The starting design was an antibody Fv directed at a MoaD/ThiS family protein from Streptosporangiales. Every structure here was computed rather than measured, as was every call on whether a replacement helped, hurt or left binding alone.

Target sequence: MTTFRVSGALLRFTDFQPRLRVADGTVQSAIDELVGRYPGMAEVLYDRNGRLRRTHRFALNGELLTGRFLHLEVGSDDQIDILLAVSGG

Starting Fv: VH: EVQLVESGGGLVKPGGSLRLSCAASGFTFSDHAMSWVRQTPEKRLEWVATISFRGSRRYFPDSVQGRFTISRDNAKNSLYLQMNSLRAEDTAVYYCARIEKNEFIKAMDSWGQGTTVTVSS VL: DIVMTQTPLSLSVTPGQPASISCKSSQSLEDYTDNNYLNWYLQKPGQSPQLLIYLASNRFSGVPDRFSGSGSGTDFTLKISRVEAEDVGVYYCLQLYDYPYTFGGGTKVEIK

Here is the predicted structure of the unmutated complex.
Amino acid sequence: MTTFRVSGALLRFTDFQPRLRVADGTVQSAIDELVGRYPGMAEVLYDRNGRLRRTHRFALNGELLTGRFLHLEVGSDDQIDILLAVSGG
Amino acid sequence: EVQLVESGGGLVKPGGSLRLSCAASGFTFSDHAMSWVRQTPEKRLEWVATISFRGSRRYFPDSVQGRFTISRDNAKNSLYLQMNSLRAEDTAVYYCARIEKNEFIKAMDSWGQGTTVTVSS
Amino acid sequence: DIVMTQTPLSLSVTPGQPASISCKSSQSLEDYTDNNYLNWYLQKPGQSPQLLIYLASNRFSGVPDRFSGSGSGTDFTLKISRVEAEDVGVYYCLQLYDYPYTFGGGTKVEIK
Repeated sequence: MTTFRVSGALLRFTDFQPRLRVADGTVQSAIDELVGRYPGMAEVLYDRNGRLRRTHRFALNGELLTGRFLHLEVGSDDQIDILLAVSGG
Repeated sequence: EVQLVESGGGLVKPGGSLRLSCAASGFTFSDHAMSWVRQTPEKRLEWVATISFRGSRRYFPDSVQGRFTISRDNAKNSLYLQMNSLRAEDTAVYYCARIEKNEFIKAMDSWGQGTTVTVSS
Repeated sequence: DIVMTQTPLSLSVTPGQPASISCKSSQSLEDYTDNNYLNWYLQKPGQSPQLLIYLASNRFSGVPDRFSGSGSGTDFTLKISRVEAEDVGVYYCLQLYDYPYTFGGGTKVEIK
């Protein structure tokens, strides 16, 4: 099982569960399982055209995901973070 | 102060092996992905490997895939590069580099001084 | 793989004059958040590379404001408004958009 971590405003869409286990697969399949379990996340993460909104970013094992990251493999030791895309310090 | 110190470089014949080490201090090592980057005698920079902060994921270019292994020991604040089946084109200065963990900065923000690997008959 | 092409290969500059270095990528480095994952590094003689610019245009901490980065997509520029003796070295661009991460071939900056 791969671990999703959500925090902040996203918690209301996962019944306030900060860590969620999903089947191993790809980043895309992990997101698909998350939004299938919590349908409210679909509108938060995707626009009406099915593209990822720029309001949130993803990290895998502490590294910011860029490029064609949706096809990257994920397994039972992996952690995916959903991050709010705001200016930090 | 962030410090990265590479060691283990040397002269080796083609087909041989070397293990490089990188000792980290001045930051929380287990929070950062780490990379190896090499600089050829022609001064070209080439990314060699990246390892995730827990060591669960490892990434390599095709030029070293299957010959090099990257590992880390977070208890010892140490990063390693095992280089096997070495070739002349692997001759380079090998740098250890830290990946910035800030979600708004994707960069190799700290580099060590390098260790020289020479692969020669 | 994303090919990074730097021009010129070398640049000889009178002290106090501007310098401009180009880096072009074979694919866009812009992600869905409109960020461009292009870094600039300076390697001074006898030293390891040091980060100058991240996300194409942001100066890293401690980098003088005479350094500026610009560009998006596939075309990026590093400018030095007034070159000083301490700016001598080789400048590299690096894309961190997709694996494998790739560097430009370098631009040597010298004082004449």

Numbering runs sequentially along each chain, with binder residues marked VH or VL and unmarked ones belonging to the target. CDR-H2 sat against Asn61, Gly62, Asp78 and Gln79, while CDR-H3 reached the Glu63 to Thr66 and Leu83 to Ser87 stretches. In CDR-L1, VL Tyr32 nestled among Leu52, Arg53, Arg54 and Phe69, flanked by salt bridges from VL Asp31 to Arg57 and VL Asp34 to Arg54. CDR-L3 hydrogen-bonded along the loop from Glu63 to Arg68.

## Mutant 1: VH Lys106→Arg/VL Tyr99→Arg

VH Lys106 lay against Glu63 and hydrogen-bonded to Thr66 and the Leu64 backbone, while VL Tyr99 bonded to Glu63. Honestly, this double mutant looked like a step backward in predicted binding. It could not be placed reliably on the target. The bulky guanidinium groups may have fitted the hydrogen-bond network poorly, but neither replacement can be blamed alone.

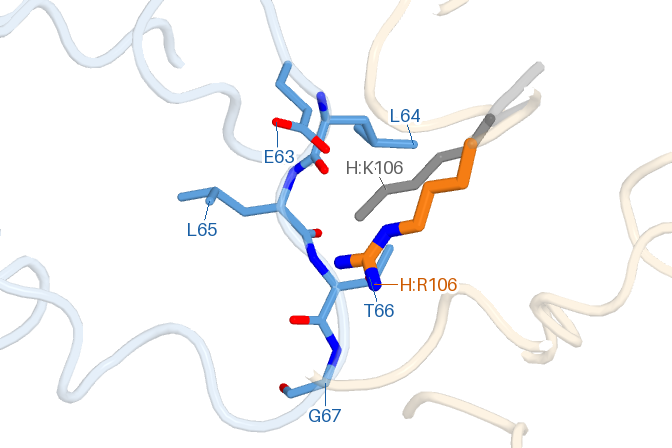
VH Lys106→Arg laid onto the earlier pose near Glu63, Leu64 and Thr66, with the old side chain gray, the new one orange and target residues blue. Here and below, any dashes link polar atoms that lie close in one sampled model; the text follows the consensus of the predictions, so the two can differ.

## Mutant 2: VH Phe53→Ser

The VH Phe53 ring rested on Asn61 and Gly62. With serine in place, the binder plausibly bound better in the model, and it became the current lead.

Serine made no lasting contact, but the pose shifted. VL Asp31 gained a hydrogen bond to the Gly67 backbone, VH Glu103 moved from Leu83 to Leu64, and VH Lys106 let go of Glu63 and Leu64. The gain probably came from this resettling, since the local contacts don't explain it.

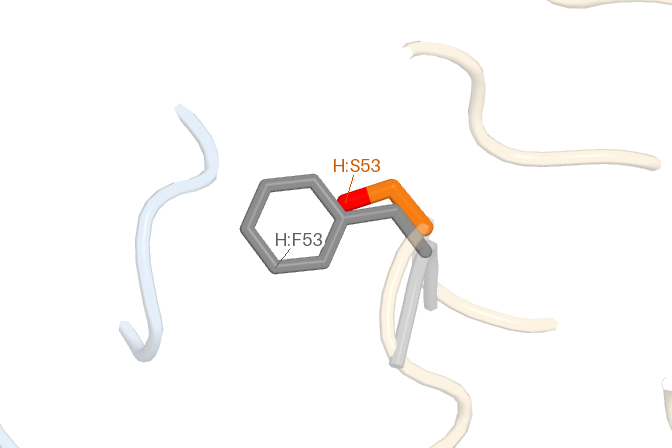
VH Phe53→Ser, with the old binder laid onto the new pose and no target residue close enough to draw.

## Mutant 3: VH Ser56→Asn

In the current lead, VH Ser56 of CDR-H2 hydrogen-bonded to Asn61. With asparagine, the predicted association seemed to hold, and the lead was unchanged. The longer side chain bonded to Asp78 and the Asp77 backbone. The pose shifted again, adding a salt bridge from VH Lys106 to Glu63 but undoing the recently gained Leu64 and Gly67 contacts, apparently an even trade.

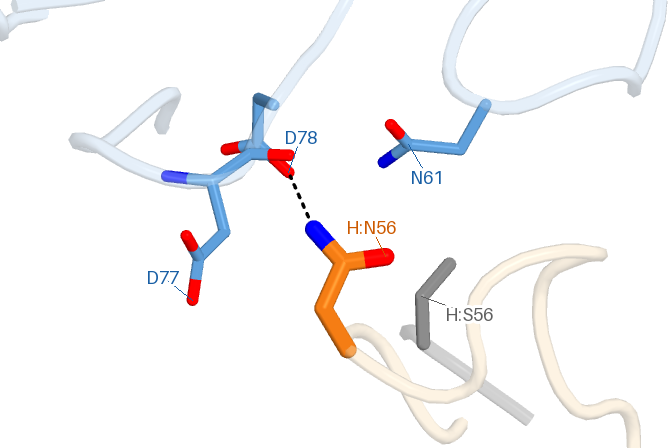
VH Ser56→Asn with Asn61, Asp77 and Asp78.

## Mutant 4: VL Tyr32→Met

VL Tyr32 touched Leu52, Arg53 and Phe69 and hydrogen-bonded to the His56 backbone. Frankly, the methionine mutant looked like a big step backward in the prediction. No dependable pose emerged. Methionine is hydrophobic but offers neither a flat ring nor a side-chain hydrogen-bond donor, and this site probably uses both.

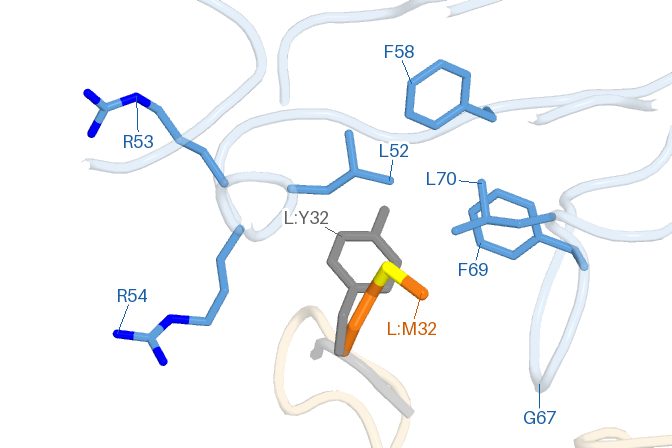
VL Tyr32→Met among Leu52, Arg53, Arg54 and Phe69.

## Mutant 5: VH Glu103→Phe/VL Tyr97→Ser

VH Glu103 leaned on Leu64, while VL Tyr97 covered Gly67 and Arg68 and shared a main-chain hydrogen bond with the latter. With both replacements in place, the binder was expected to bind far worse. Its placement was uncertain. Removing the CDR-L3 ring, swapping a CDR-H3 charge for a bulky aromatic, or both could have been responsible.

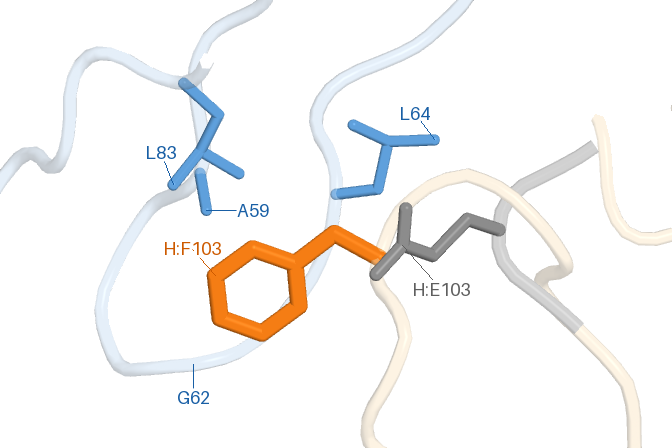
VH Glu103→Phe near Ala59, Gly62, Leu64 and Leu83.

## Mutant 6: VL Tyr97→Phe/VL Asp98→Leu

Both CDR-L3 residues contacted Arg68, with VL Asp98 forming a salt bridge to it and a hydrogen bond to His71. With this pair, the modelled association seemed to deteriorate sharply, leaving no trustworthy structure. Leucine was the likelier culprit because it can make neither polar interaction, though this mutant alone could not show that.

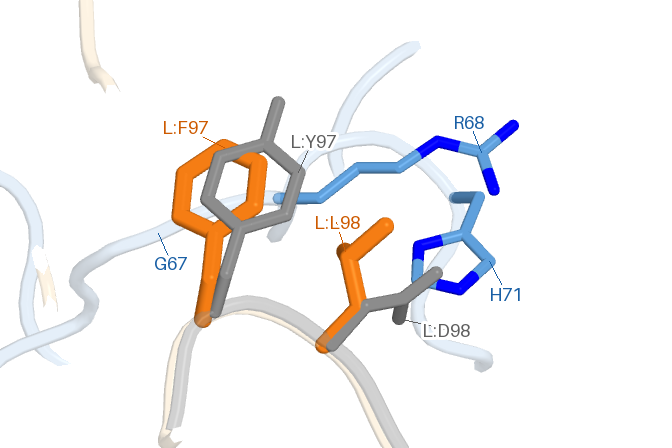
VL Tyr97→Phe/VL Asp98→Leu laid onto the earlier pose beside Gly67, Arg68 and His71.

## Mutant 7: VH Ser53→Lys/VL Tyr37→His

VH Ser53 had no stable partner, and VL Tyr37 of CDR-L1 lay against Thr66 and Gly67. Honestly, this mutant looked like a large improvement in predicted binding, and both replacements went into the current lead.

VH Lys53 hydrogen-bonded to the Gly62 backbone, lay along Glu63 and bonded to it through its own main chain. VL His37 kept the tyrosine's contacts and added a bond to the Gly67 backbone. Gripping the same loop from both chains probably helped, although the contributions were not separated.

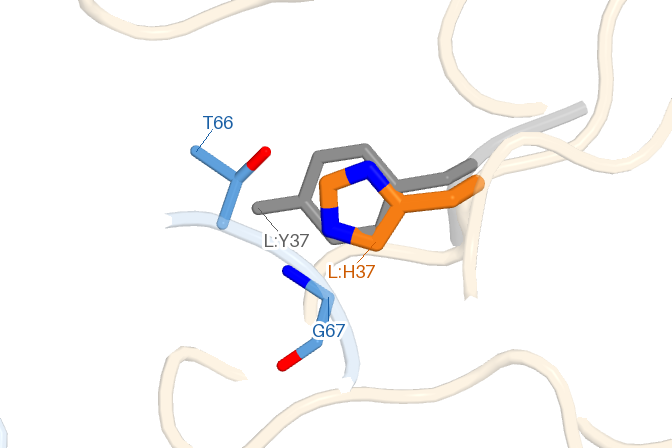
VL Tyr37→His beside Thr66 and Gly67.

## Mutant 8: VL Asp31→Glu/VL Tyr99→Pro

VL Asp31 hydrogen-bonded to the Gly67 backbone, and VL Tyr99 touched Leu72. With these two in place, the computed verdict was much weaker binding. The Fv found no convincing position. Glutamate may have overshot a short hydrogen bond, or proline may have bent CDR-L3 while removing an aromatic contact.

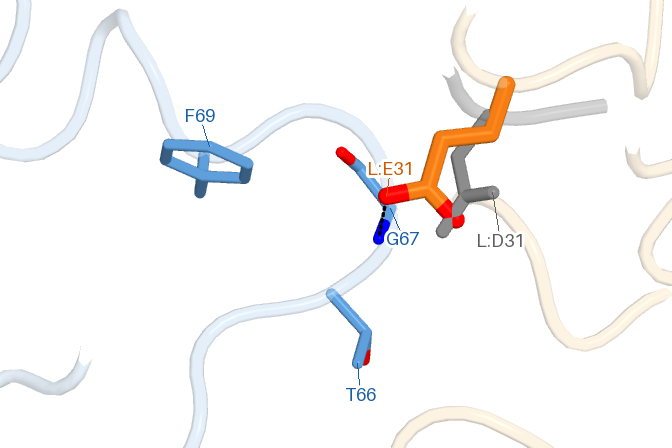
VL Asp31→Glu near Thr66, Gly67 and Phe69.

## Mutant 9: VL Asp98→Trp

VL Asp98 still paired with Arg68 and bonded to His71. With tryptophan, the predicted association seemed to fall off badly. The new contacts could not be established, but a large neutral ring cannot replace a salt bridge and may also have crowded the site. That fitted the earlier suspicion about leucine.

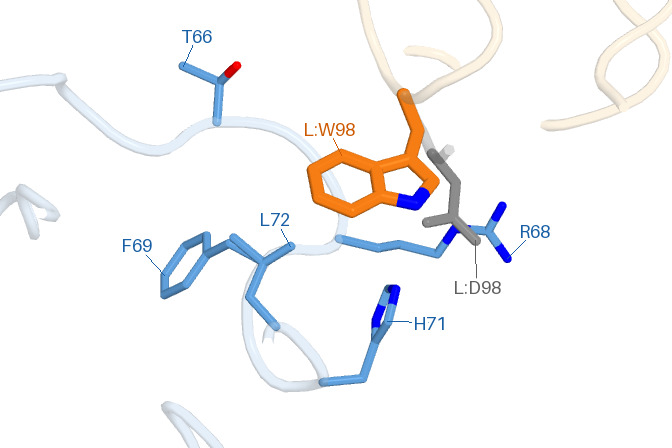
VL Asp98→Trp with Arg68, Phe69, His71 and Leu72.

## Mutant 10: VH Arg57→Asn/VL Tyr32→His

VH Arg57 touched Leu60, bonded to the Glu73 backbone and formed a salt bridge with Asp78. VL Tyr32 filled its site among Leu52, Arg53, Arg54 and Phe69. This mutant looked like a step backward in the model.

VH Asn57 bonded to Asn61 and the Leu60 backbone but lost Glu73 and Asp78. VL His32 kept the His56 backbone bond while losing Arg53 and Arg54. Elsewhere, VH Arg54 and VH Ser56 lost their bonds to Asn61, and VL His37 its bond to Gly67. Either the missing charge or the smaller ring could explain the decline.

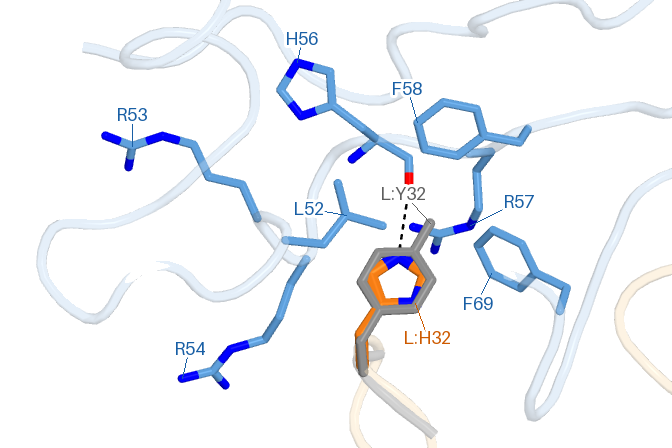
VL Tyr32→His among Leu52, Arg53, Arg54, His56 and Phe69.

## Mutant 11: VH Ser56→Lys

The VH Ser56 hydroxyl was bonded to Asn61. With lysine in place, the binder was predicted to bind far worse, and its pose was unresolved. Since asparagine had been tolerated, the likely trouble was length, or more positive charge beside VH Lys53, VH Arg54 and VH Arg57.

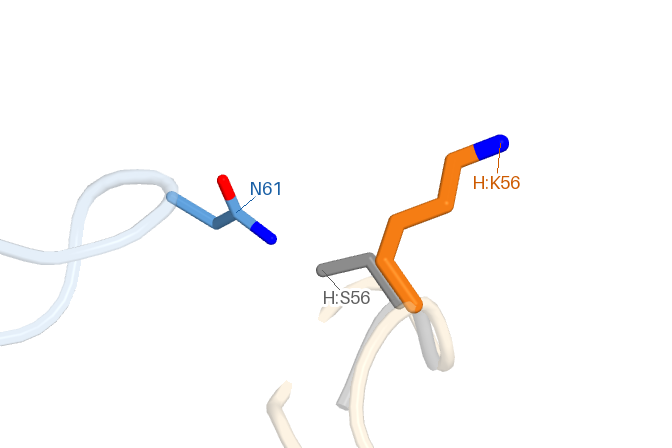
VH Ser56→Lys laid onto the earlier pose next to Asn61.

## Mutant 12: VL Asp31→Thr

VL Asp31 sat against Gly67 and bonded to its backbone. With threonine, the computed association seemed to deteriorate severely. There was no reliable complex to inspect, but a neutral, branched side chain probably could not reproduce the carboxylate's bond. Together with the glutamate double mutant, this suggested that both reach and chemistry mattered.

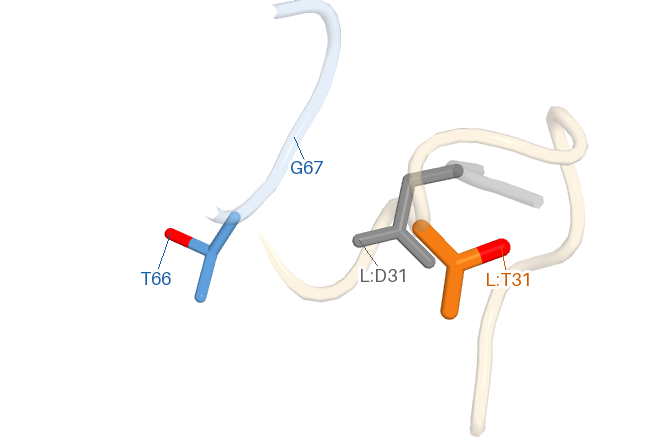
VL Asp31→Thr beside Thr66 and Gly67.

## Mutant 13: VL Tyr97→Ala

VL Tyr97 lay across Gly67 and Arg68. Honestly, the alanine mutant looked like a major setback for predicted binding, with no clear docking position. Alanine could in principle keep the main-chain bond to Arg68, so the loss probably reflected the ring's role in covering the target or bracing CDR-L3.

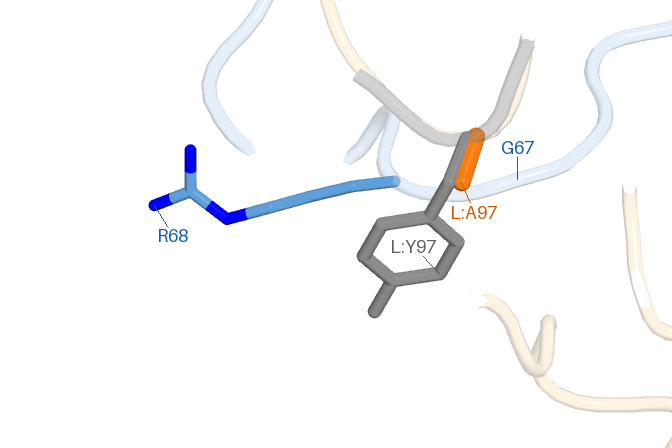
VL Tyr97→Ala laid onto the earlier pose by Gly67 and Arg68.

## Mutant 14: VH Lys53→Phe

VH Lys53 engaged the Gly62 backbone and Glu63. With the original phenylalanine back in place, the binder plausibly bound about the same in the model, and the current lead kept lysine. The ring rested on Gly62 and Glu63, and the main-chain bond to Glu63 survived. Positive charge therefore seemed dispensable here, hinting that VL His37 mattered in the earlier gain.

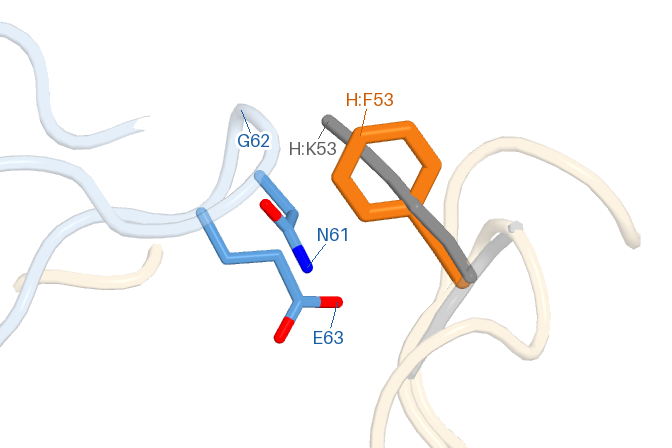
VH Lys53→Phe with Asn61, Gly62 and Glu63.

## Mutant 15: VH Lys101→Gln

VH Lys101 in CDR-H3 made no consistent target contact. With glutamine, the predicted association seemed to improve, and this became the current lead.

VH Gln101 hydrogen-bonded to the Leu64 backbone. VH Glu103 left Leu64 for Ala85 and a salt bridge with target Arg57, while VH Phe104 lost Leu64 and VL Tyr99 lost Leu72. The new amide bond probably helped, and removing a nearby positive charge may have freed VH Glu103 to pair with the target.

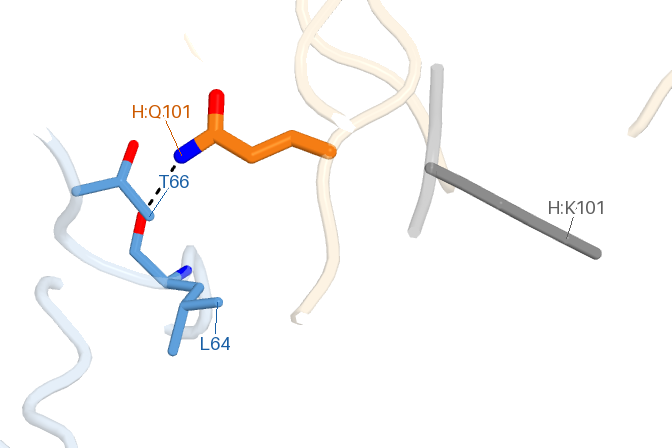
VH Lys101→Gln near Leu64 and Thr66, with the old binder laid onto the new pose.

## Mutant 16: VL Tyr97→Phe

VL Tyr97 still covered Gly67 and Arg68. The phenylalanine mutant looked like a wash in the prediction, so tyrosine stayed. The same contacts persisted, including the main-chain bond, suggesting that the ring mattered and the hydroxyl did not. Although the background differed, this pointed further to VL Leu98 as the problem in mutant 6.

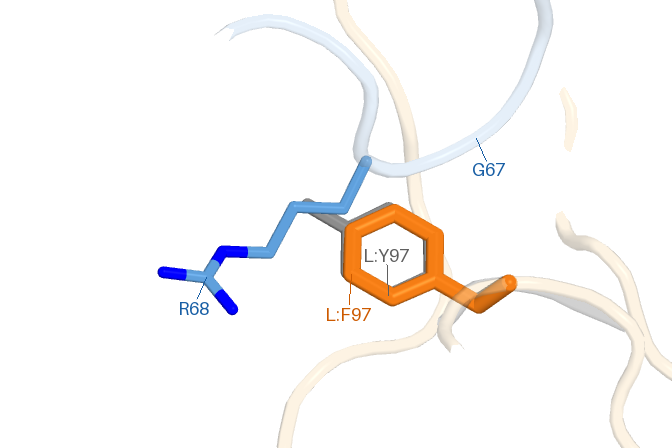
VL Tyr97→Phe against Gly67 and Arg68.

## Mutant 17: VL Tyr32→Arg

VL Tyr32 touched Leu52, Arg53, Arg54 and Phe69 while bonding to the His56 backbone. With arginine in place, the binder was expected to bind far worse. Arginine bonded to the Arg53 and His56 backbones, but gave up the ring's contacts and brought positive charge close to target Arg57. CDR-H3 also lost contacts with Ala85 and Val86. Hydrogen bonds apparently could not offset poorer packing and repulsion.

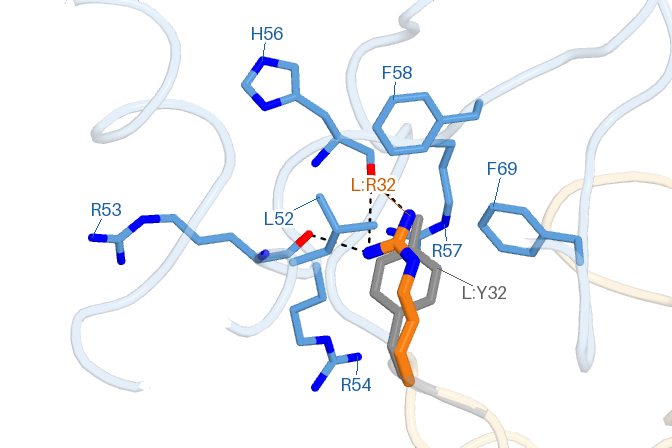
VL Tyr32→Arg among Leu52, Arg53, His56, Arg57 and Phe69.

## What the predictions favored

The best design was mutant 15, carrying VH Phe53→Lys/VH Lys101→Gln/VL Tyr37→His, and it was predicted to bind far better than the start.

Final Fv: VH: EVQLVESGGGLVKPGGSLRLSCAASGFTFSDHAMSWVRQTPEKRLEWVATISKRGSRRYFPDSVQGRFTISRDNAKNSLYLQMNSLRAEDTAVYYCARIEQNEFIKAMDSWGQGTTVTVSS VL: DIVMTQTPLSLSVTPGQPASISCKSSQSLEDYTDNNHLNWYLQKPGQSPQLLIYLASNRFSGVPDRFSGSGSGTDFTLKISRVEAEDVGVYYCLQLYDYPYTFGGGTKVEIK

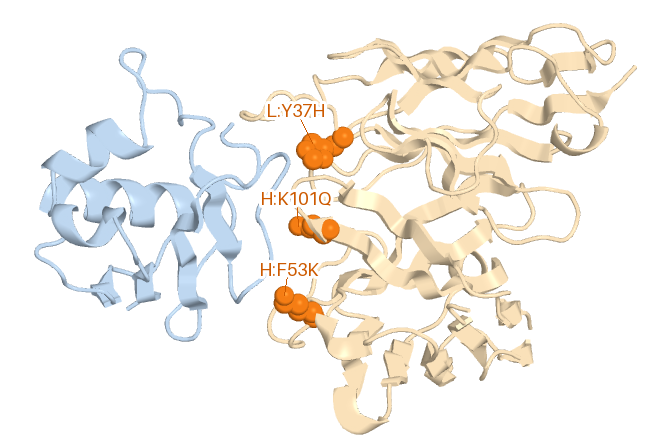
The whole final complex, with the target pale blue, the binder pale orange and side chains that differ from the start as orange spheres.

The predictions favored a binder that followed the target's exposed backbone from Asn61 to Arg68 with well-placed hydrogen bonds, including those from VH Gln101, VL His37 and the short carboxylate of VL Asp31. They favored tyrosine at VL 32 for the site between Leu52 and Phe69, either tyrosine or phenylalanine at VL 97, and aspartate at VL 98 facing Arg68 and His71. In CDR-H2, VH 53 accepted lysine or phenylalanine, VH 56 suited a small neutral polar residue, and VH Arg57 opposite Asp78 looked worth keeping, though it was never replaced alone.

They disfavored removing the rings at VL 32 or VL 97, replacing the aspartates at VL 31 or VL 98, and putting long, positively charged side chains at VL 32 or VH 56.